The binder covers a patch on a PadR family transcriptional regulator from Blautia. There, the target's helices present tyrosines, a proline and several small residues, next to strands carrying charged side chains. The binder is a helical minibinder of 94 residues.

Target sequence: MPKYCEKYKKGSLEMLFLKLLSEGDFYGYELAKLFNHLSDNVITLSAGNMYPTLYKLEEKGYIRSYEKTVGKRMKRVYYHLTEEGRKELQEMLEDYERVVNATNAILNFRKEELKEMIL

Starting binder: SSSSASSRRVRELLERFSSFVRRARELLEAGASLEALVEAAYRMFVGPASEASAEELEEVRDRIEDMIRDIEDPRLRSIARVFIFVLEAAADEQ

Predicted structure:
């Protein structure tokens, strides 16, 4: 397990859940599978961080849950991104982009650039 | 009863769920952390669930879903959902 991945992914979980739900409705275990697969297991979900996060998002009104019968009798609870959640996601993505760009600018800085700045 | 090992396992899994939810309700009212209780539910249930057959997992899952409908407290529902998560994960590994 990479040493620092847990540290750097902290705080992004709500945004990532809302992003996945912007693509469609999913039930809990399905979300976890999709999350782990897309991140190549770099950002792994456990029940311990998943359901408290979903509860908070629902409490804030960004998602809602509903029951759906799949097949003949299988009952599953699906999560749906609300319009308020969609607006919040847009703001989160914009702020994330700003931080990523700022971070990359600092990480890509080299001393040779000081000469080019004429300062 | 002289029920099969399968019936005994289903009964044991359901008893673990019911006992945990009852205790969790008391702990939530006393101010316990939702996150801590969710983690405890997972840790306690993953082992027993991993030993169950696909048929046992399906039966337990269906009955737990019915029991969750009767839970009014959203925090307690979140804790109870962990059991469904574990059962679905165990079934997927088969």
């Amino acid at each position: 397990m990479p040493k620092y991945c847990e540290k750097y992914k902290k705080g992004s979980l709500e945004m990532l859940f809302l992003k996945l739900l912007s693509e469609g409705d999913f039930y809990g275990y399905e979300l976890a599978k999709l999350f782990n697969h897309l991140s190549d297991n770099v950002i792994t979900l456990s029940a311990g961080n998943m359901y408290p996060t979903l509860y908070k998002l629902e409490e804030k009104g960004y998602i809602r849950s509903y029951e759906k019968t799949v097949g003949k009798r299988m009952k599953r609870v699906y999560y749906h991104l609300t319009e308020e959640g969609r607006k919040e996601l847009q703001e989160m993505l914009e702020d994330y982009e700003r931080v990523v760009n700022a971070t990359n600018a600092i990480l890509n800085f080299r001393k040779e650039e000081l000469k080019e700045m004429i300062l | 009863s002289s029920s099969s090992a399968s019936s005994r396992r289903v009964r044991e899994l359901l008893e673990r769920f019911s006992s945990f939810v009852r205790r969790a309700r008391e702990l939530l009212e006393a101010g316990a952390s939702l996150e801590a209780l969710v983690e405890a539910a997972y840790r306690m249930f993953v082992g027993p669930a991993s030993e169950a057959s696909a048929e046992e997992l399906e039966e337990v899952r269906d009955r737990i879903e019915d029991m969750i409908r009767d839970i009014e407290d959203p925090r307690l529902r979140s804790i109870a959902r962990v059991f469904i998560f574990v059962l679905e994960a165990a079934a997927d590994e088969q």

Binder helix 2 lies over target A47, G48 and P52, helix 3 meets the charged region around target K75, and helix 4 runs across target Y55, Y51 and Y29. All structures and outcomes here come from computation, not experiment.

Every edit is in the binder. Each variant is made from, and compared with, the best design so far, called the reference.

## Variant 1: L34M

L34M would impair recognition of the target. Is that true?

Result: Not true; predicted recognition improves greatly, and the edit enters the reference. Methionine rests against target P52 and Y55, as leucine does. The new contacts come from binder S78, which now hydrogen-bonds to the backbone of target Y51 and touches Y55. The flexible, unbranched methionine may let helix 4 settle more closely.

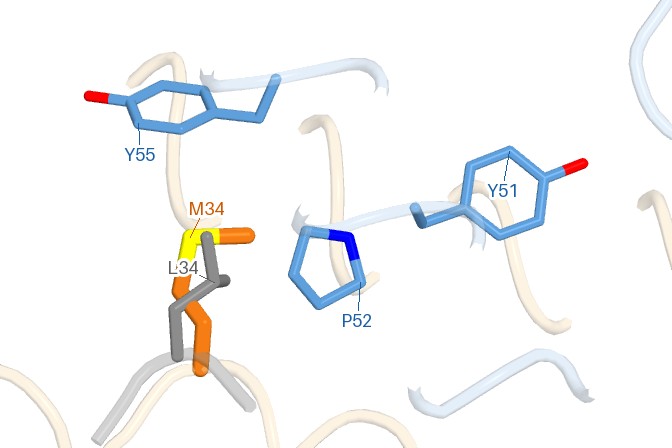
L34M beside target Y51, P52 and Y55, with the old side chain gray, the new one orange and target residues blue. Only one of the repeated predictions is pictured each time, with dashes for its possible hydrogen bonds; the discussion ignores those that don't recur across predictions.

## Variant 2: E35A, V82I, D92E

After E35A, V82I and D92E, does binding go down?

Result: Yes, predicted binding falls sharply. In the reference, binder E35 touches target P52, binder V82 touches target A47, and binder D92 has a hydrogen bond to target Y29 and a salt bridge to target K33. The variant cannot be placed reliably on the target, so the cause remains unclear.

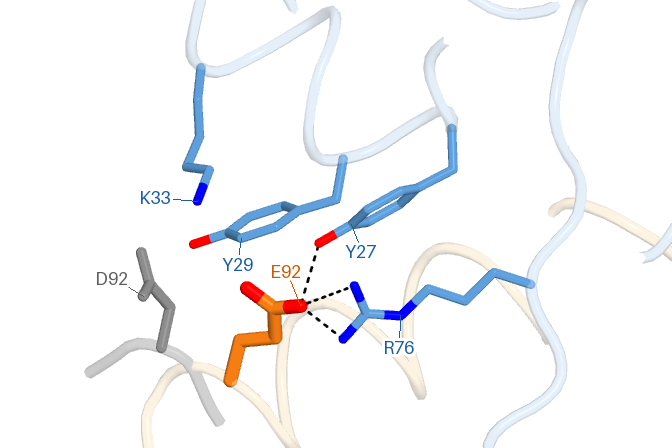
D92E with target Y27, Y29, K33 and R76.

## Variant 3: F85Q, D92F

With F85Q and D92F, is binding increased, decreased or unchanged?

Result: Greatly decreased in the prediction, with no dependable bound structure. Binder F85 normally nestles among target Y29, A32, M50 and Y51, a largely nonpolar pocket that probably suits glutamine poorly. Phenylalanine at 92 cannot supply aspartate's hydrogen bond or charge. Either edit could be responsible.

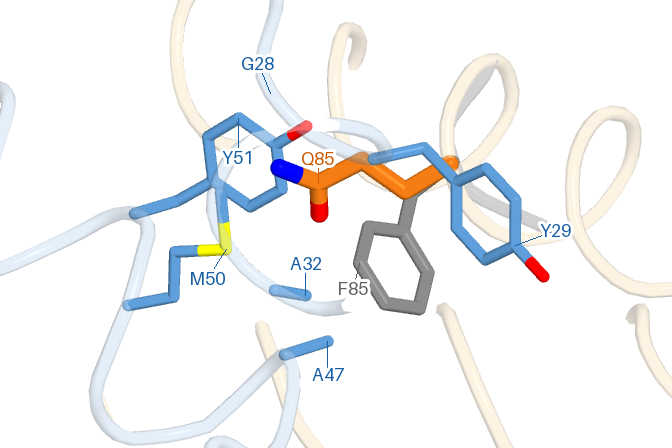
F85Q laid onto the reference's pose, near target Y29, A32, M50 and Y51.

## Variant 4: M34Y, F85L

True or false: would M34Y and F85L cost the binder some binding?

Result: True; much of the predicted binding is lost, and the binder's placement becomes uncertain. Tyrosine may be too bulky beside target P52 and Y55, or leucine may underfill the phenylalanine's pocket.

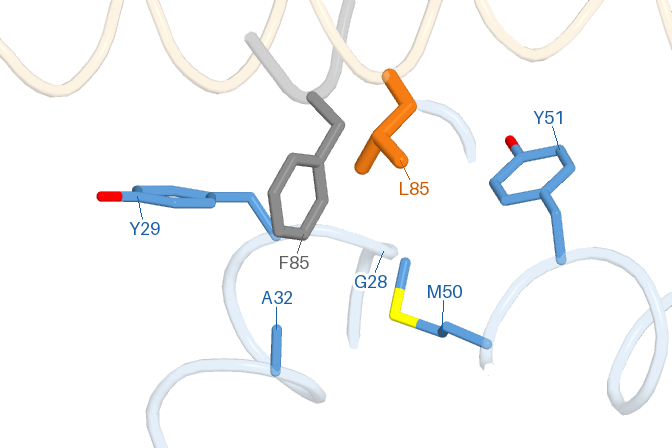
F85L among target Y29, A32, M50 and Y51.

## Variant 5: R63E, E88D

R63E with E88D would impair recognition. Is that so?

Result: No; predicted recognition improves, and both edits join the reference. Binder position 63 has no lasting target contact before or after. The shorter D88 keeps the packing against target Y29 and the salt bridge to target R76, but leaves target Y27. This pair alone does not show which edit helps.

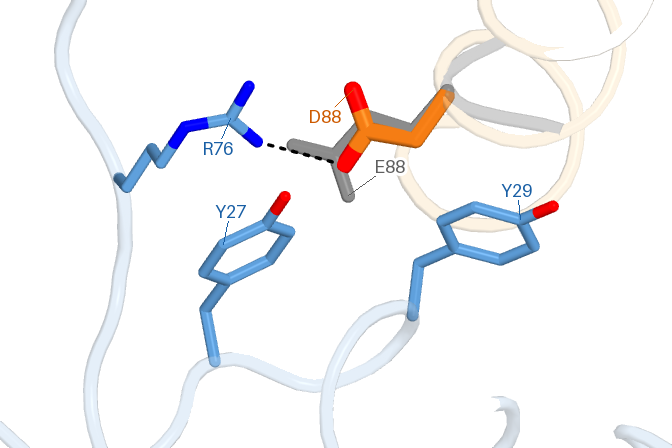
E88D with target Y27, Y29 and R76.

## Variant 6: R81Y

Does binding go down after R81Y?

Result: Yes, modelled binding drops steeply. Tyrosine still lies against target Y51 and V77, and binder E65 gains contact with target K75. However, binder S78 loses its hydrogen bond to target Y51, and binder D88 its salt bridge to target R76. A rigid ring replacing flexible arginine may nudge helix 4 out of position.

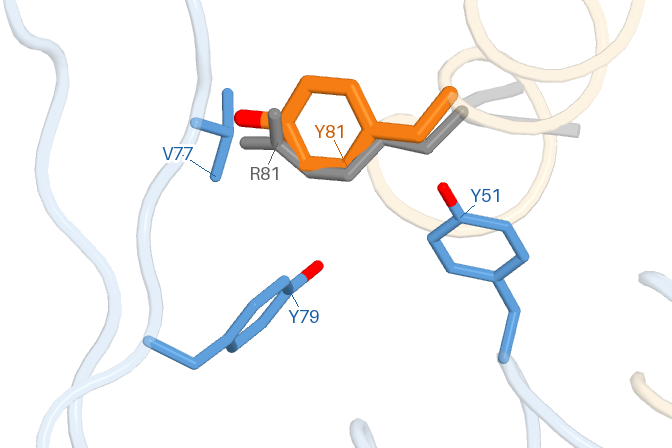
R81Y beside target Y51, V77 and Y79.

## Variant 7: E39N, E58Y, V82Y

Do E39N, E58Y and V82Y leave binding increased, decreased or unchanged?

Result: Predicted binding is greatly decreased, and no trustworthy complex emerges. In the reference, binder E39 only grazes target S46 and G48, and binder E58 makes no consistent contact. Binder V82 sits against target Y51, making its enlargement the likeliest cause, though three simultaneous edits leave that open.

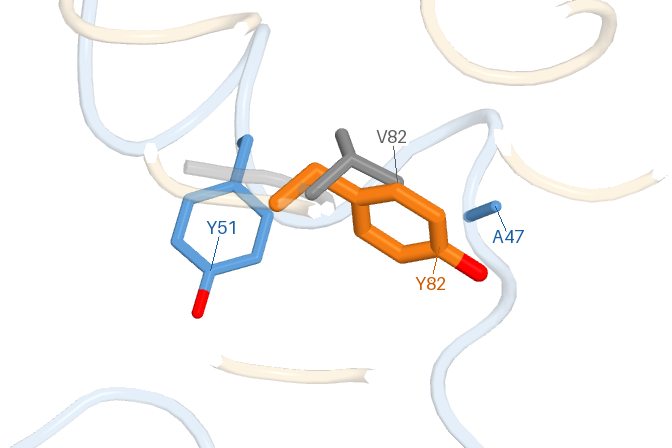
V82Y near target A47 and Y51.

## Variant 8: R23A, A32S, R81L

Is it true or false that R23A, A32S and R81L would cost some binding?

Result: True; computed binding weakens. Binder positions 23 and 32 make no stable target contact. Leucine at 81 retains the packing against target Y51 and V77, yet the same hydrogen bond and salt bridge disappear as with R81Y. This suggests that arginine offers more than nonpolar contact.

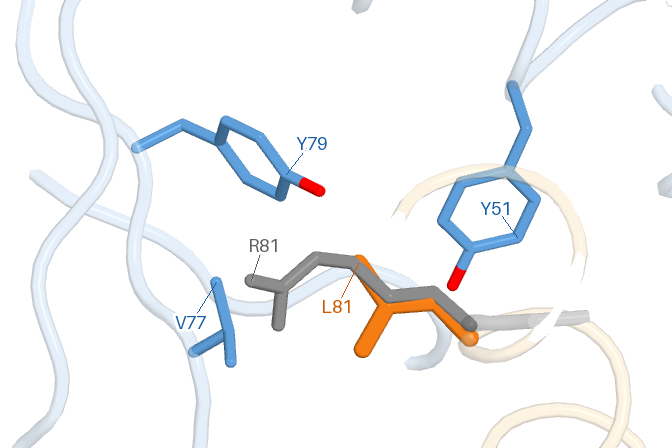
R81L beside target Y51, V77 and Y79.

## Variant 9: M34L, A89F

M34L with A89F would impair recognition. True?

Result: True; predicted recognition is badly impaired. Binder A89 touches only target Y29, whereas phenylalanine also reaches A32, A47 and M50. Meanwhile, leucine at 34 keeps target Y55 but loses P52. Undoing the helpful L34M may explain the loss, or the new ring may contribute. Added contacts do not guarantee a better design.

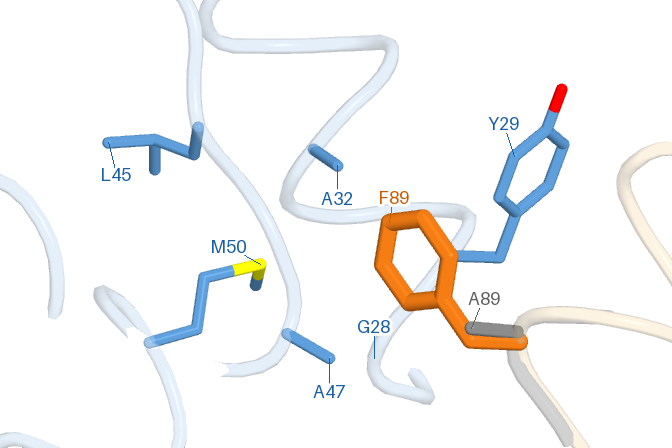
A89F near target Y29, A32, A47 and M50, with the old binder laid onto the new pose.

## Variant 10: V82Y

With V82Y alone, does binding go down?

Result: Yes, expected binding falls a long way, and the binder finds no convincing placement. This edit could therefore account for variant 7 by itself. The space valine occupies against target Y51 is probably too tight for tyrosine.

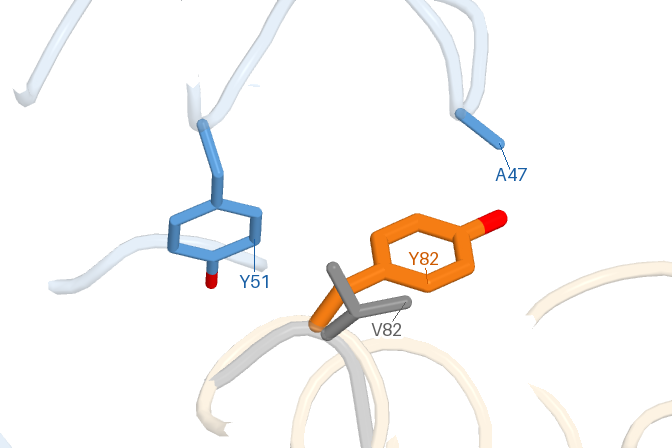
V82Y with target A47 and Y51.

## Variant 11: D88E

How would you classify binding after D88E: increased, decreased or unchanged?

Result: Decreased, according to the prediction. Glutamate regains target Y27 and keeps both the Y29 contact and the R76 salt bridge, so the contacts do not explain the decline. This reversal does suggest that aspartate contributes to the gain in variant 5.

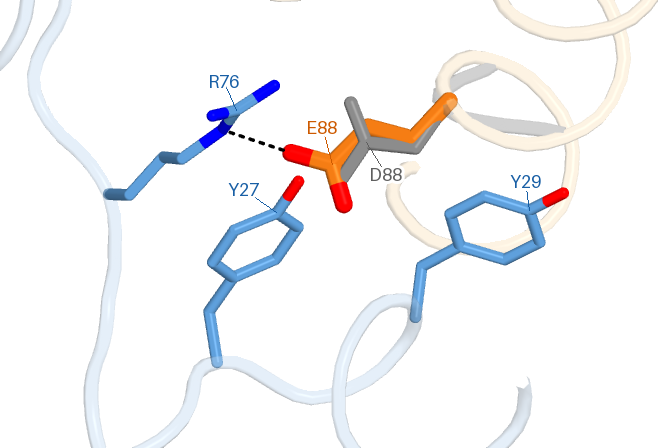
D88E with target Y27, Y29 and R76.

## Variant 12: S78P, V82A, D92E

True or false: would S78P, V82A and D92E give up some binding?

Result: True; predicted binding declines. Proline at 78 touches target Y51 and Y55 but lacks serine's hydrogen bond, and alanine at 82 scarcely reaches target Y51. Glutamate at 92 keeps the salt bridge to target K33 but loses the hydrogen bond to Y29. Binder P74 and R75 also lose contact with target Y55. Any of these losses may matter.

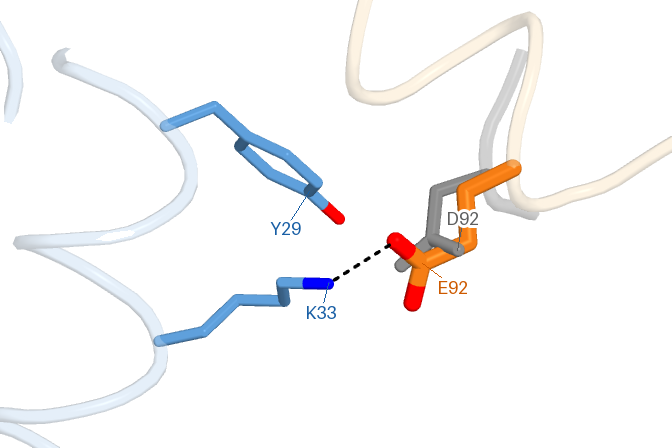
D92E beside target Y29 and K33.

## Variant 13: P74V, F85V

P74V with F85V would impair recognition. Does that hold?

Result: It does; modelled recognition suffers severely, leaving no reliable bound arrangement. The edits remove a proline that rests on target Y55 and the ring that sits between target Y29 and Y51. Valine is plausibly too small for that pocket, though its effect is not isolated.

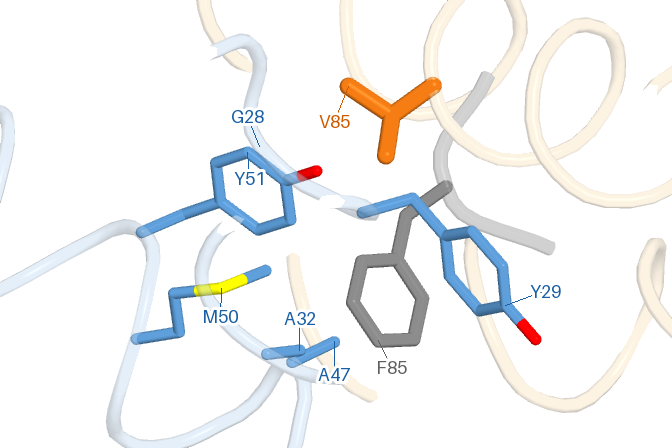
F85V among target Y29, A32, M50 and Y51.

## Variant 14: R61H, S78A, R81Y

After R61H, S78A and R81Y, does binding fall?

Result: Yes, predicted binding falls heavily. Histidine at 61 keeps contact with target M74 but loses the hydrogen bond to the K75 backbone. Alanine at 78 cannot replace serine's bond to target Y51, and binder V82 loses its packing there. Since R81Y is very costly alone, the share of the other edits is unknown.

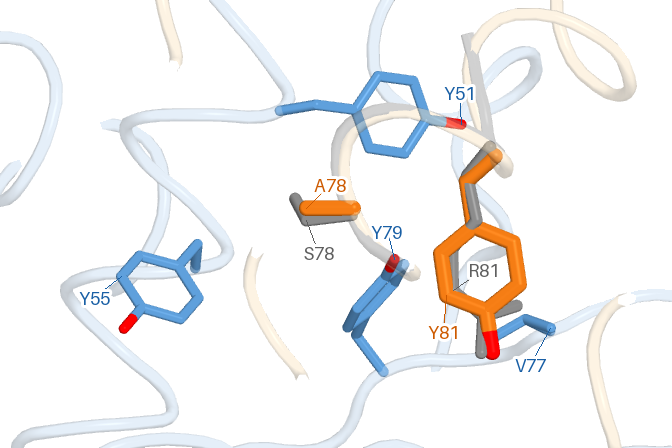
R81Y and S78A with target Y51, Y55, V77 and Y79.

## Variant 15: V38A, E65S, A89N

Is binding increased, decreased or unchanged by V38A, E65S and A89N?

Result: Predicted binding is increased, and all three edits enter the reference. Alanine at 38 keeps target G48 and P52 while releasing A47, and binder E39 gains a hydrogen bond to the target G48 backbone. Serine at 65 removes a negative charge near target E67, and asparagine at 89 adds a hydrogen bond to target Y29. Each could help, and the gain comes even though binder D88 loses its salt bridge.

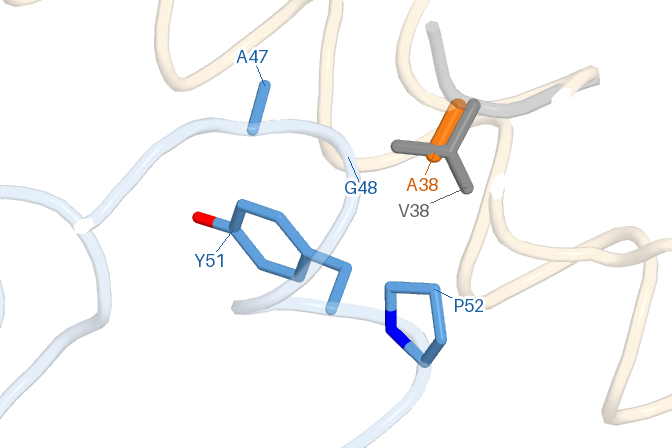
V38A near target A47, G48, Y51 and P52.

## Variant 16: F85I

Is it true or false that F85I would cost some binding?

Result: True; the predicted loss is large. Isoleucine still meets target Y29, M50 and Y51 but no longer reaches A32, and binder A38 loses target G48. A new salt bridge from binder D62 to target R73 does not compensate. The pocket appears to need phenylalanine's size and flat shape as well as its nonpolar character.

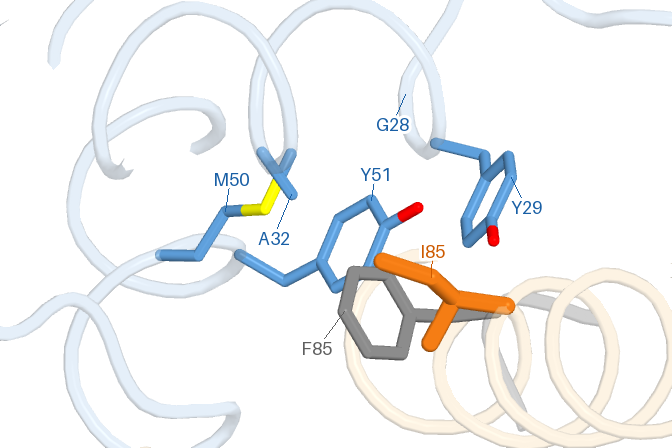
F85I among target Y29, A32, M50 and Y51.

## Variant 17: E39D, D88S

E39D with D88S would impair recognition. Is that true?

Result: True; computed recognition is strongly impaired. The shorter aspartate at 39 merely brushes target G48 and loses the backbone hydrogen bond. Serine at 88 still touches target Y29 but removes a negative charge near R76. Binder R61 also loses its bond to the target K75 backbone, while binder E63 and D66 gain salt bridges to target R73. The two edits' effects cannot be separated.

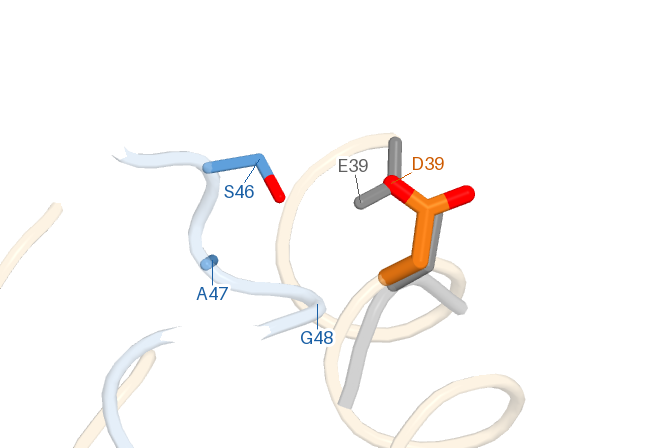
E39D beside target S46, A47 and G48.

## What this target wants

The best design is variant 15, predicted to bind far better than the start. It carries L34M, V38A, R63E, E65S, E88D and A89N.

Final binder: SSSSASSRRVRELLERFSSFVRRARELLEAGASMEALAEAAYRMFVGPASEASAEELEEVRDEISDMIRDIEDPRLRSIARVFIFVLDNAADEQ

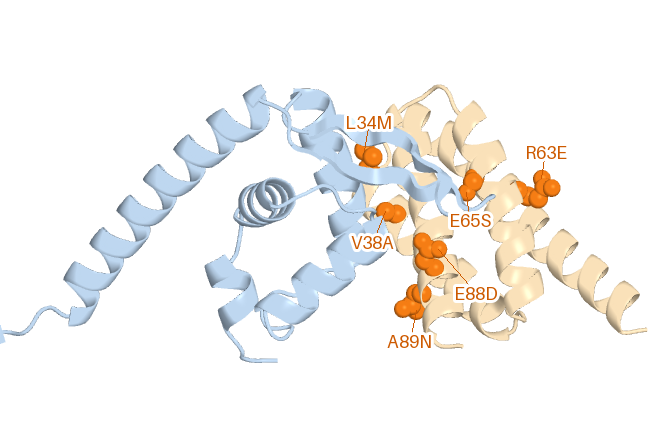
The final complex, with the target pale blue, the binder pale orange and side chains that differ from the start as orange spheres.

The predictions favor an interface built around binder helix 4. Single edits support phenylalanine at 85 in the pocket of target Y29, A32, M50 and Y51, arginine at 81 against target Y51 and V77, compact valine at 82, and aspartate over glutamate at 88. On helix 2, they support methionine at 34 against target P52 and Y55.

With less certainty, because these positions change only in combination, the predictions favor small side chains at binder 38 and 65 and polar groups that reach their partners. Binder E39, R61 and S78 bond to the target backbone, while binder N89 and D92 bond to target Y29, with D92 also pairing with target K33.

They disfavor smaller side chains at 85, tyrosine at 81 or 82, and combinations that sacrifice those hydrogen bonds, even when new contacts appear elsewhere.